# Mutating a minibinder against corrinoid adenosyltransferase

The target was corrinoid adenosyltransferase from Verrucomicrobiota.

Target sequence: MSIITKRGDDGQTDLMFGKRSPKSAPRLEAYGTVDELNSLLGVVRASGVRSETVEKIDGVQERLVGLMGELATLEEDLPKYDEKGYARIHEEEVAWLEELSHAMEKECDIRFRGWARPGKEATLGSAQLDLARAVCRRAERRVAVLRDMDALSNVQSALFLNRLSDLLWILARYEALQAQQPD

Starting binder: MSRFEKALEELIKLMKEEGHDPKEQAQRIIRSQLFDDDEGDEEIEELWKGFSEEIKRQVQKALVYYIASQ

The two are predicted to dock like this:
Amino acid sequence: MSIITKRGDDGQTDLMFGKRSPKSAPRLEAYGTVDELNSLLGVVRASGVRSETVEKIDGVQERLVGLMGELATLEEDLPKYDEKGYARIHEEEVAWLEELSHAMEKECDIRFRGWARPGKEATLGSAQLDLARAVCRRAERRVAVLRDMDALSNVQSALFLNRLSDLLWILARYEALQAQQPD
Amino acid sequence: MSRFEKALEELIKLMKEEGHDPKEQAQRIIRSQLFDDDEGDEEIEELWKGFSEEIKRQVQKALVYYIASQ
């Protein structure tokens, strides 16, 4: 039995701390697009990608929960959000993505040595990662709308999504290159 | 089972492992954060102070997936 009643039937949705918003509001567009990205990463996990890729996706999805929590909190309620100790996106999360991307670029370059460049063949996982990259860029645009409206003060949220799209591109390349290796 | 329901079950599991009375308290915590109906609820505030970071993250996950389910 659900502990929460069906409260979305009136075209409104709950936000944190007793606030409500129209489902059509830009905040909900940003929130829903990040949720879509998170769900697509779940599909990628199920597609047979390498364990190294699953590990990185785990870390990304954990941090997306923090991003979504912050997006579900009006700016006026952020002091209460912080008092509760809920996660947000900070500089450290952006730096973490940058470090992952740099490490992956080095590994892919190393794996190219002594090999002909692979063809354009995609795997299911690599194709889904590229789709996730595109959805991530749409999420970034939706967050940019909130920032342009002064509805989201945290610049790190937009930067996180920007860097995440880079990582997803690199992971898609990694998966495709791994599928070309003889085993 | 929905992502919210799964996250709630994991919260209940973690609370039980940490010695809390899990089911009723998990529901009260979730409602307090969503509906802001924690007026004079000092028991909820004391529970929150005693929660590990792991429990707080699991509460956050449940809230996020509830909001996403609407």

Every structure and outcome here reflects a model's prediction of the interface, and none was measured in a lab.

## Tyrosine 66 to phenylalanine

Mutating tyrosine 66 to phenylalanine, in the binder's fourth helix, left predicted affinity about the same. Tyr66 had packed against target Ile4 and Asp14 and hydrogen-bonded to the latter. Lacking the hydroxyl, phenylalanine kept only the Ile4 contact, so the bond appeared dispensable.

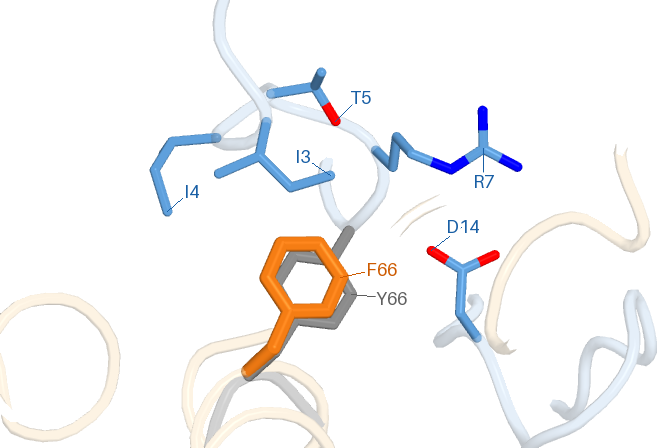
Tyrosine 66 to phenylalanine near target Ile4 and Asp14, with the old side chain gray, the new one orange and target residues blue. In every panel, a dashed line is a polar contact in that particular model; a bond that most other predictions lack is treated as absent in the text.

## Glutamate 53 to asparagine and isoleucine 67 to tyrosine

Two fourth-helix mutations, glutamate 53 to asparagine and isoleucine 67 to tyrosine, were computed to be neutral together. Position 53 lost a faint contact with target Gly85. Tyr67 kept isoleucine's packing against target Leu15, Met16 and Tyr31 and added Asp14, but backbone hydrogen bonds to target Phe17, Gly18 and Lys23 disappeared, perhaps cancelling any gain.

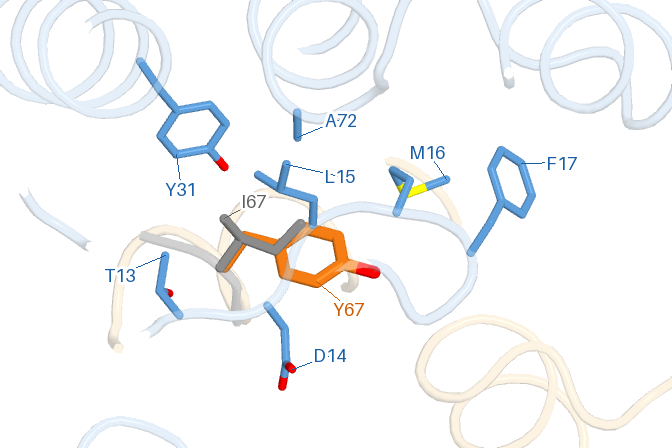
Isoleucine 67 to tyrosine among target Asp14, Leu15, Met16 and Tyr31.

## Alanine 68 to tryptophan

Changing alanine 68 to tryptophan, late in the fourth helix, was predicted to weaken binding. Alanine had only grazed the target, whereas tryptophan packed against its Tyr31, Gly32 and Asp35 and hydrogen-bonded to Asp35. The bulky ring may have displaced neighbors, since binder Tyr65 lost its hydrogen bond to target Asn38.

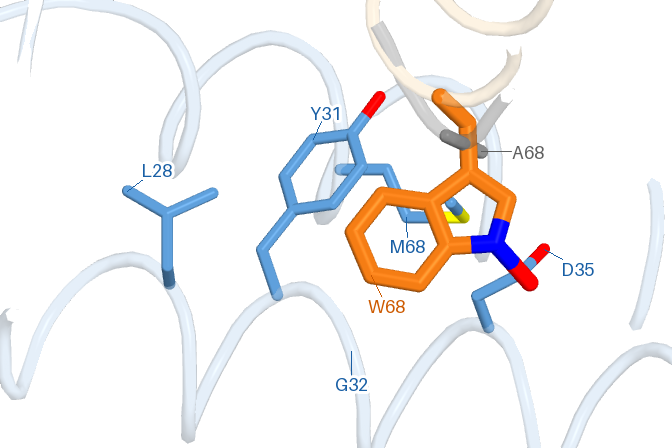
Alanine 68 to tryptophan beside target Tyr31, Gly32 and Asp35.

## Glutamine 60 to isoleucine and alanine 68 to tryptophan

With glutamine 60 to isoleucine and alanine 68 to tryptophan, both in the fourth helix, the modelled interaction got much weaker, and the binder could not be placed reliably. Gln60 had hydrogen-bonded to target Tyr81 and the Ala87 backbone, which isoleucine's side chain cannot do. Trp68 alone had been less damaging, so losing these bonds probably added to the harm.

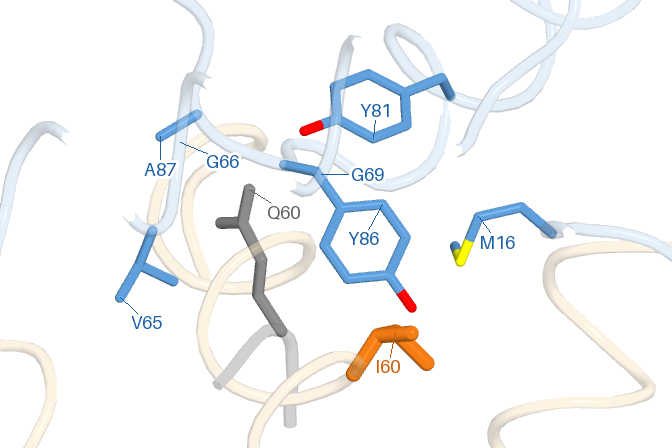
Glutamine 60 to isoleucine near target Tyr81, Tyr86 and Ala87, overlaid on the earlier pose.

## Leucine 8 to alanine

In the first helix, leucine 8 to alanine was expected to reduce affinity sharply. Leu8 had packed against target Ile3, and the mutant had no dependable binding orientation. Shortening the side chain may have removed both that hydrophobic contact and support for the binder's fold.

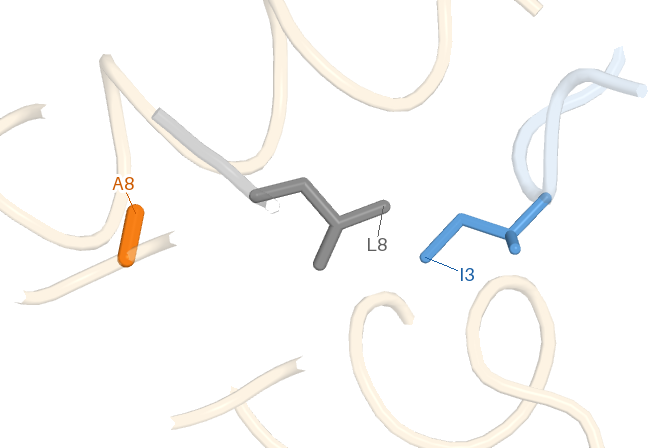
Leucine 8 to alanine beside target Ile3, overlaid on the earlier pose.

## Lysine 56 to phenylalanine

The predicted effect of lysine 56 to phenylalanine, in the fourth helix, was strongly negative. Lys56 had only brushed target Lys84 and Tyr86, yet the mutant's placement became uncertain. Such slight contacts did not explain the loss.

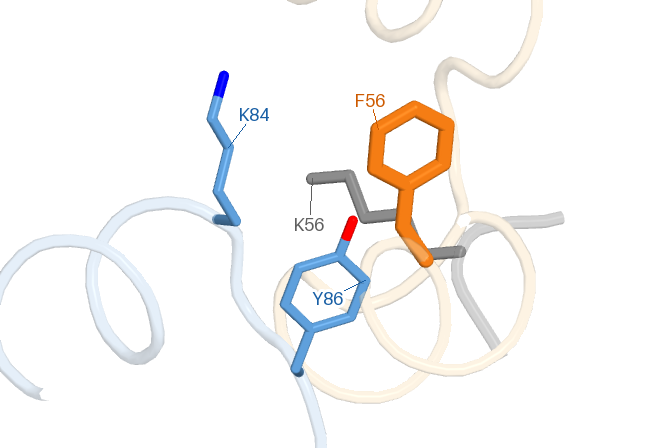
Lysine 56 to phenylalanine near target Lys84 and Tyr86, overlaid on the earlier pose.

## Valine 59 to tryptophan

Valine 59 to tryptophan, also in the fourth helix, made little difference to predicted binding. Both side chains merely skimmed target Tyr86, so the extra bulk brought no new packing. The starting binder remained the best design so far.

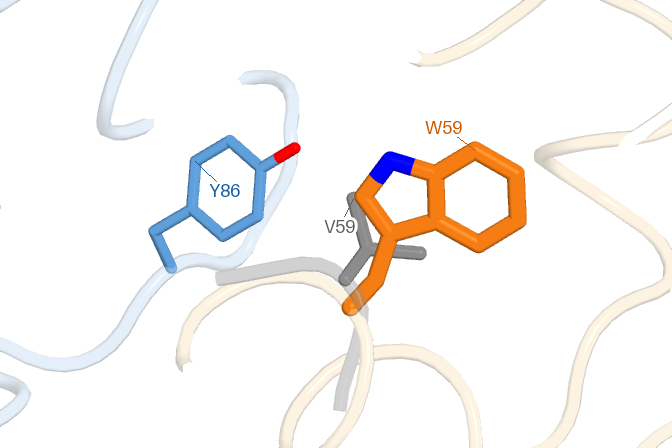
Valine 59 to tryptophan beside target Tyr86.

## Isoleucine 44 to valine and alanine 68 to valine

Pairing isoleucine 44 to valine, in the third helix, with alanine 68 to valine was expected to enhance affinity. Position 44 had no lasting target contact either way. Val68 packed against target Tyr31 and Asp35, which alanine had hardly reached, although hydrogen bonds to target Tyr31 and Lys23 were lost elsewhere.

Valine plausibly filled the space without tryptophan's bulk, but neither mutation was tested alone. Both were carried forward in the new best design so far.

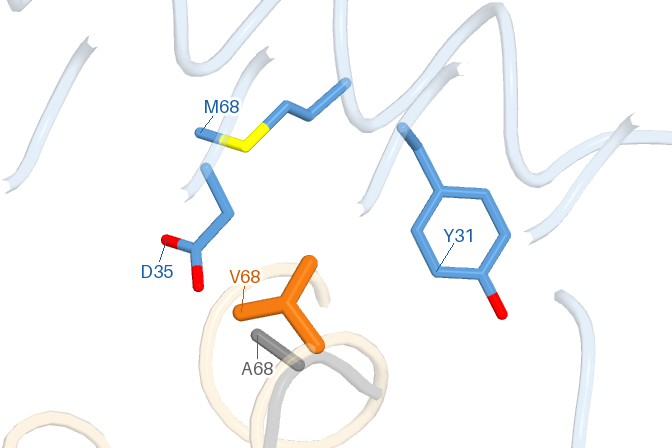
Alanine 68 to valine beside target Tyr31, Asp35 and Met68.

## Phenylalanine 35 to methionine and tyrosine 65 to alanine

Combining phenylalanine 35 to methionine, in the second helix, with tyrosine 65 to alanine, in the fourth, was computed to be unfavorable. Phe35 had packed against target Ile3 and Arg7, while flexible methionine only grazed Arg7 and Gly18. Ala65 gave up tyrosine's light contacts with target Asn38 and Val65. Either lost ring could have been responsible.

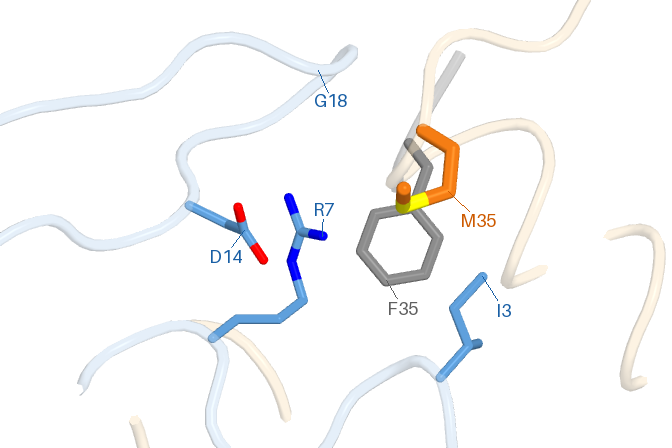
Phenylalanine 35 to methionine near target Ile3, Arg7 and Gly18.

## Glutamine 33 to alanine

Predicted affinity held steady after glutamine 33 to alanine, in the second helix. Gln33 had packed against target Lys84 and hydrogen-bonded to Tyr86 and, backbone to backbone, to Phe17. Alanine kept only faint contacts, suggesting that glutamine's many interactions contributed little overall.

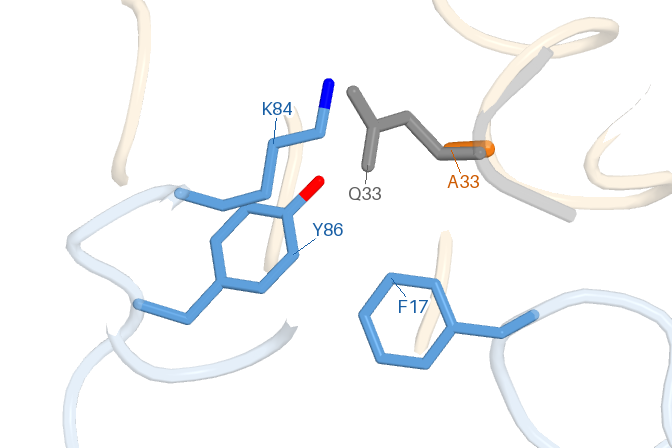
Glutamine 33 to alanine near target Phe17, Lys84 and Tyr86.

## Glutamine 27 to phenylalanine and lysine 61 to tyrosine

For glutamine 27 to phenylalanine, in the second helix, with lysine 61 to tyrosine, in the fourth, the modelled interaction was essentially unchanged. Phe27 gained packing against target Ile3, and Tyr61 rested on target Val65 as lysine had. Binder Arg57 lost its contacts with target Gly85 and Ala87, possibly offsetting the gain.

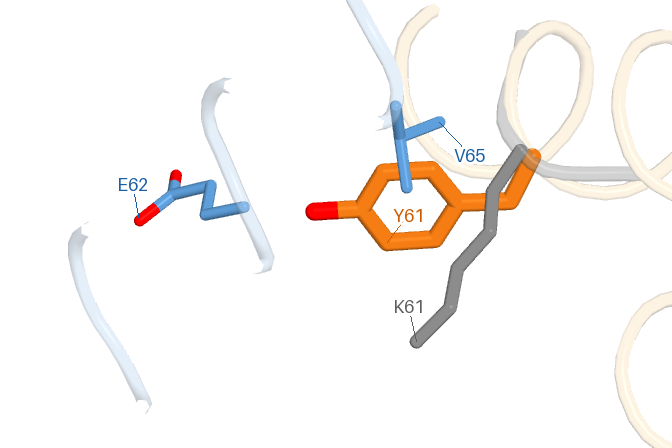
Lysine 61 to tyrosine near target Glu62 and Val65.

## Aspartate 36 to glycine

Aspartate 36 to glycine, in the loop after the second helix, was predicted to strengthen binding. Asp36 had packed against target Phe17 and formed a salt bridge with Lys80, whereas glycine only brushed Phe17 and Gly18. Elsewhere, binder Leu8 gained packing against target Ile3, and binder Phe35 against target Asp14.

Glycine allows backbone angles that other residues resist, which may have let neighboring residues settle better. This mutant became the best design so far.

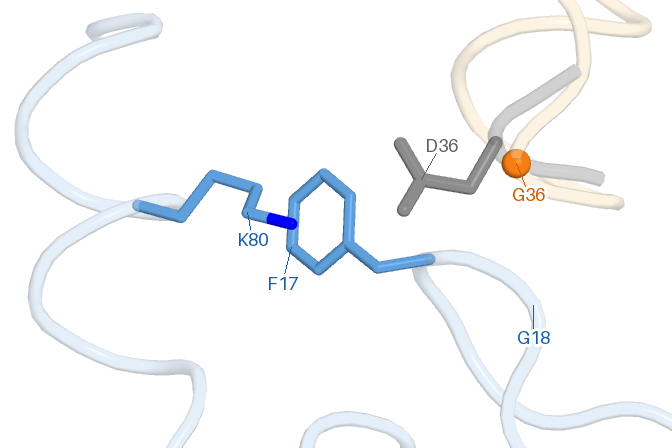
Aspartate 36 to glycine near target Phe17, Gly18 and Lys80.

## Glutamine 33 to alanine and tryptophan 48 to histidine

When glutamine 33 to alanine was joined by tryptophan 48 to histidine, in the third helix, the predicted effect was negative. Ala33 kept only its backbone bond to target Phe17. Like tryptophan, His48 packed against target Lys84 and Tyr86 and hydrogen-bonded to the Lys84 backbone. Because Ala33 had been neutral in an earlier design, histidine's smaller ring was the likelier cause.

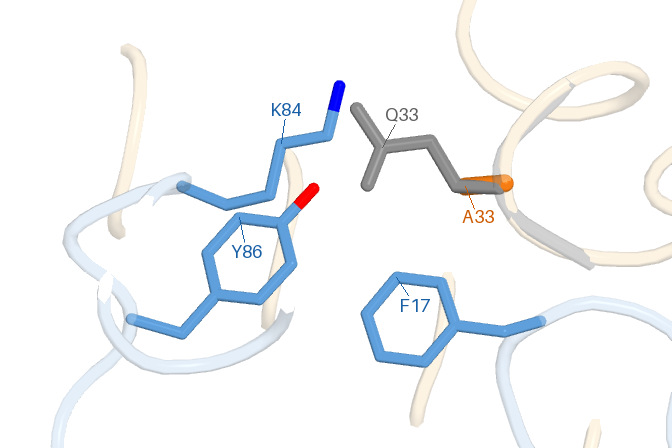
Glutamine 33 to alanine beside target Phe17, Lys84 and Tyr86.

## Tyrosine 66 to phenylalanine

Repeated on the best design so far, tyrosine 66 to phenylalanine was computed to be neutral. Tyrosine's packing against target Ile4 and Asp14 and its hydrogen bond gave way to a light touch on Asp14. Again the hydroxyl seemed optional.

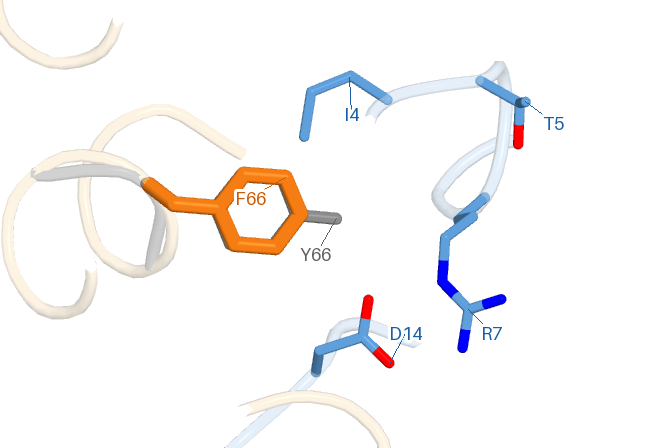
Tyrosine 66 to phenylalanine near target Ile4, Arg7 and Asp14.

## Tryptophan 48 to histidine and glutamate 53 to leucine

Tryptophan 48 to histidine with glutamate 53 to leucine was expected to reduce affinity. His48 still packed against target Lys84 and Tyr86, but hydrogen-bonded to Tyr86 instead of the Lys84 backbone. Leu53 added only a faint contact with target Gly85. Both His48 mutants had now fared worse, hinting that this site suited tryptophan's broader surface.

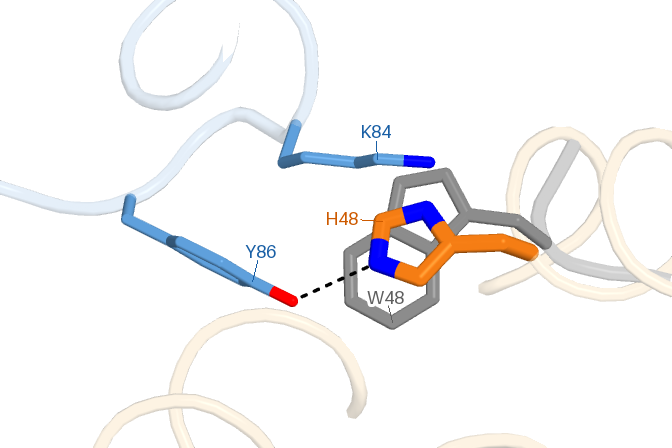
Tryptophan 48 to histidine beside target Lys84 and Tyr86.

## Phenylalanine 35 to leucine and glutamine 70 to serine

The modelled interaction got weaker with phenylalanine 35 to leucine and glutamine 70 to serine, at the binder's C-terminus. Leucine lost the ring's packing against target Arg7 and Asp14. Serine, shorter than glutamine, lost hydrogen bonds to target Thr13 and the Asp14 backbone. The two effects could not be separated.

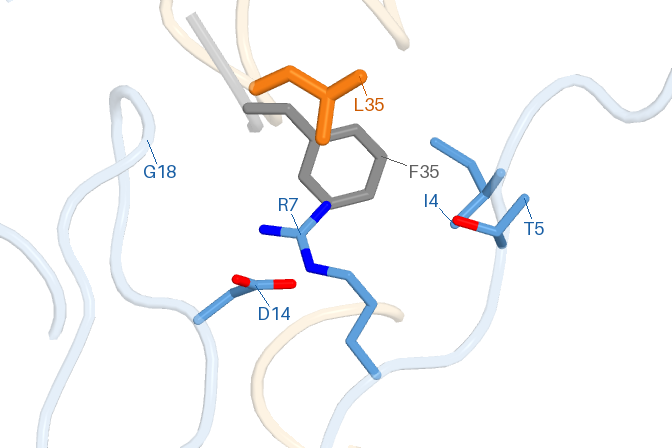
Phenylalanine 35 to leucine near target Arg7, Asp14 and Gly18.

## Leucine 34 to aspartate

Mutating leucine 34 to aspartate, in the second helix, was predicted to weaken binding. Leu34's backbone hydrogen bond to target Gly18 disappeared, as did the neighboring one from binder Gln33 to target Phe17. Aspartate is charged and a poor helix former, so it may have shifted this stretch of backbone.

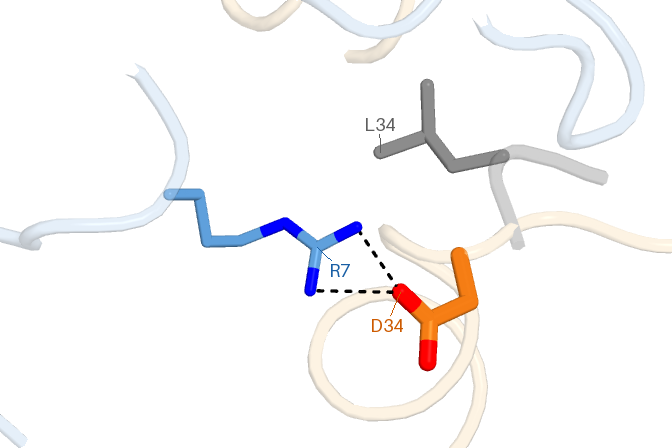
Leucine 34 to aspartate near target Arg7, with the old binder overlaid on the new pose.

## The best design

The best design overall carried isoleucine 44 to valine, alanine 68 to valine and aspartate 36 to glycine. It was predicted to bind much more strongly than the starting binder, with a confidently modelled interface.

Final binder: MSRFEKALEELIKLMKEEGHDPKEQAQRIIRSQLFGDDEGDEEVEELWKGFSEEIKRQVQKALVYYIVSQ

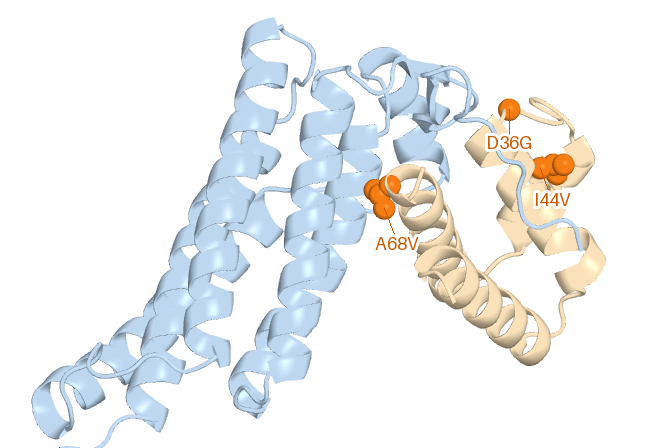
The final complex, with the target pale blue, the binder pale orange and side chains that differ from the start as orange spheres.

## What the predictions favored

The predictions favored hydrophobic packing around the target's N-terminus, with leucine at binder position 8 against Ile3 and probably an aromatic ring at 35 against Arg7 and Asp14. They favored leucine over aspartate at 34, where the backbone bonded to target Gly18, and flexible glycine at 36.

Around target Tyr81, Lys84, Tyr86 and Ala87, the evidence pointed to a large ring at binder position 48 and a hydrogen-bonding glutamine at 60, though both inferences came from double mutants. Target Tyr31 and Asp35 appeared to suit a compact hydrophobic residue such as valine at 68.

Binder Leu63, Val64 and Ile67 packed against the target's Met16, Val65, Met68 and Tyr31 surface, while binder Arg3, Glu39 and Glu45 formed salt bridges with target Asp35, Lys80 and Lys84, respectively. None of these was mutated alone. Binder positions 33, 59 and 66 tolerated the single mutations tried.

The changes the predictions most clearly disfavored were alanine at 8, aspartate at 34, phenylalanine at 56 and tryptophan at 68. Added bulk or an extra hydrogen bond did not by itself promise stronger predicted binding.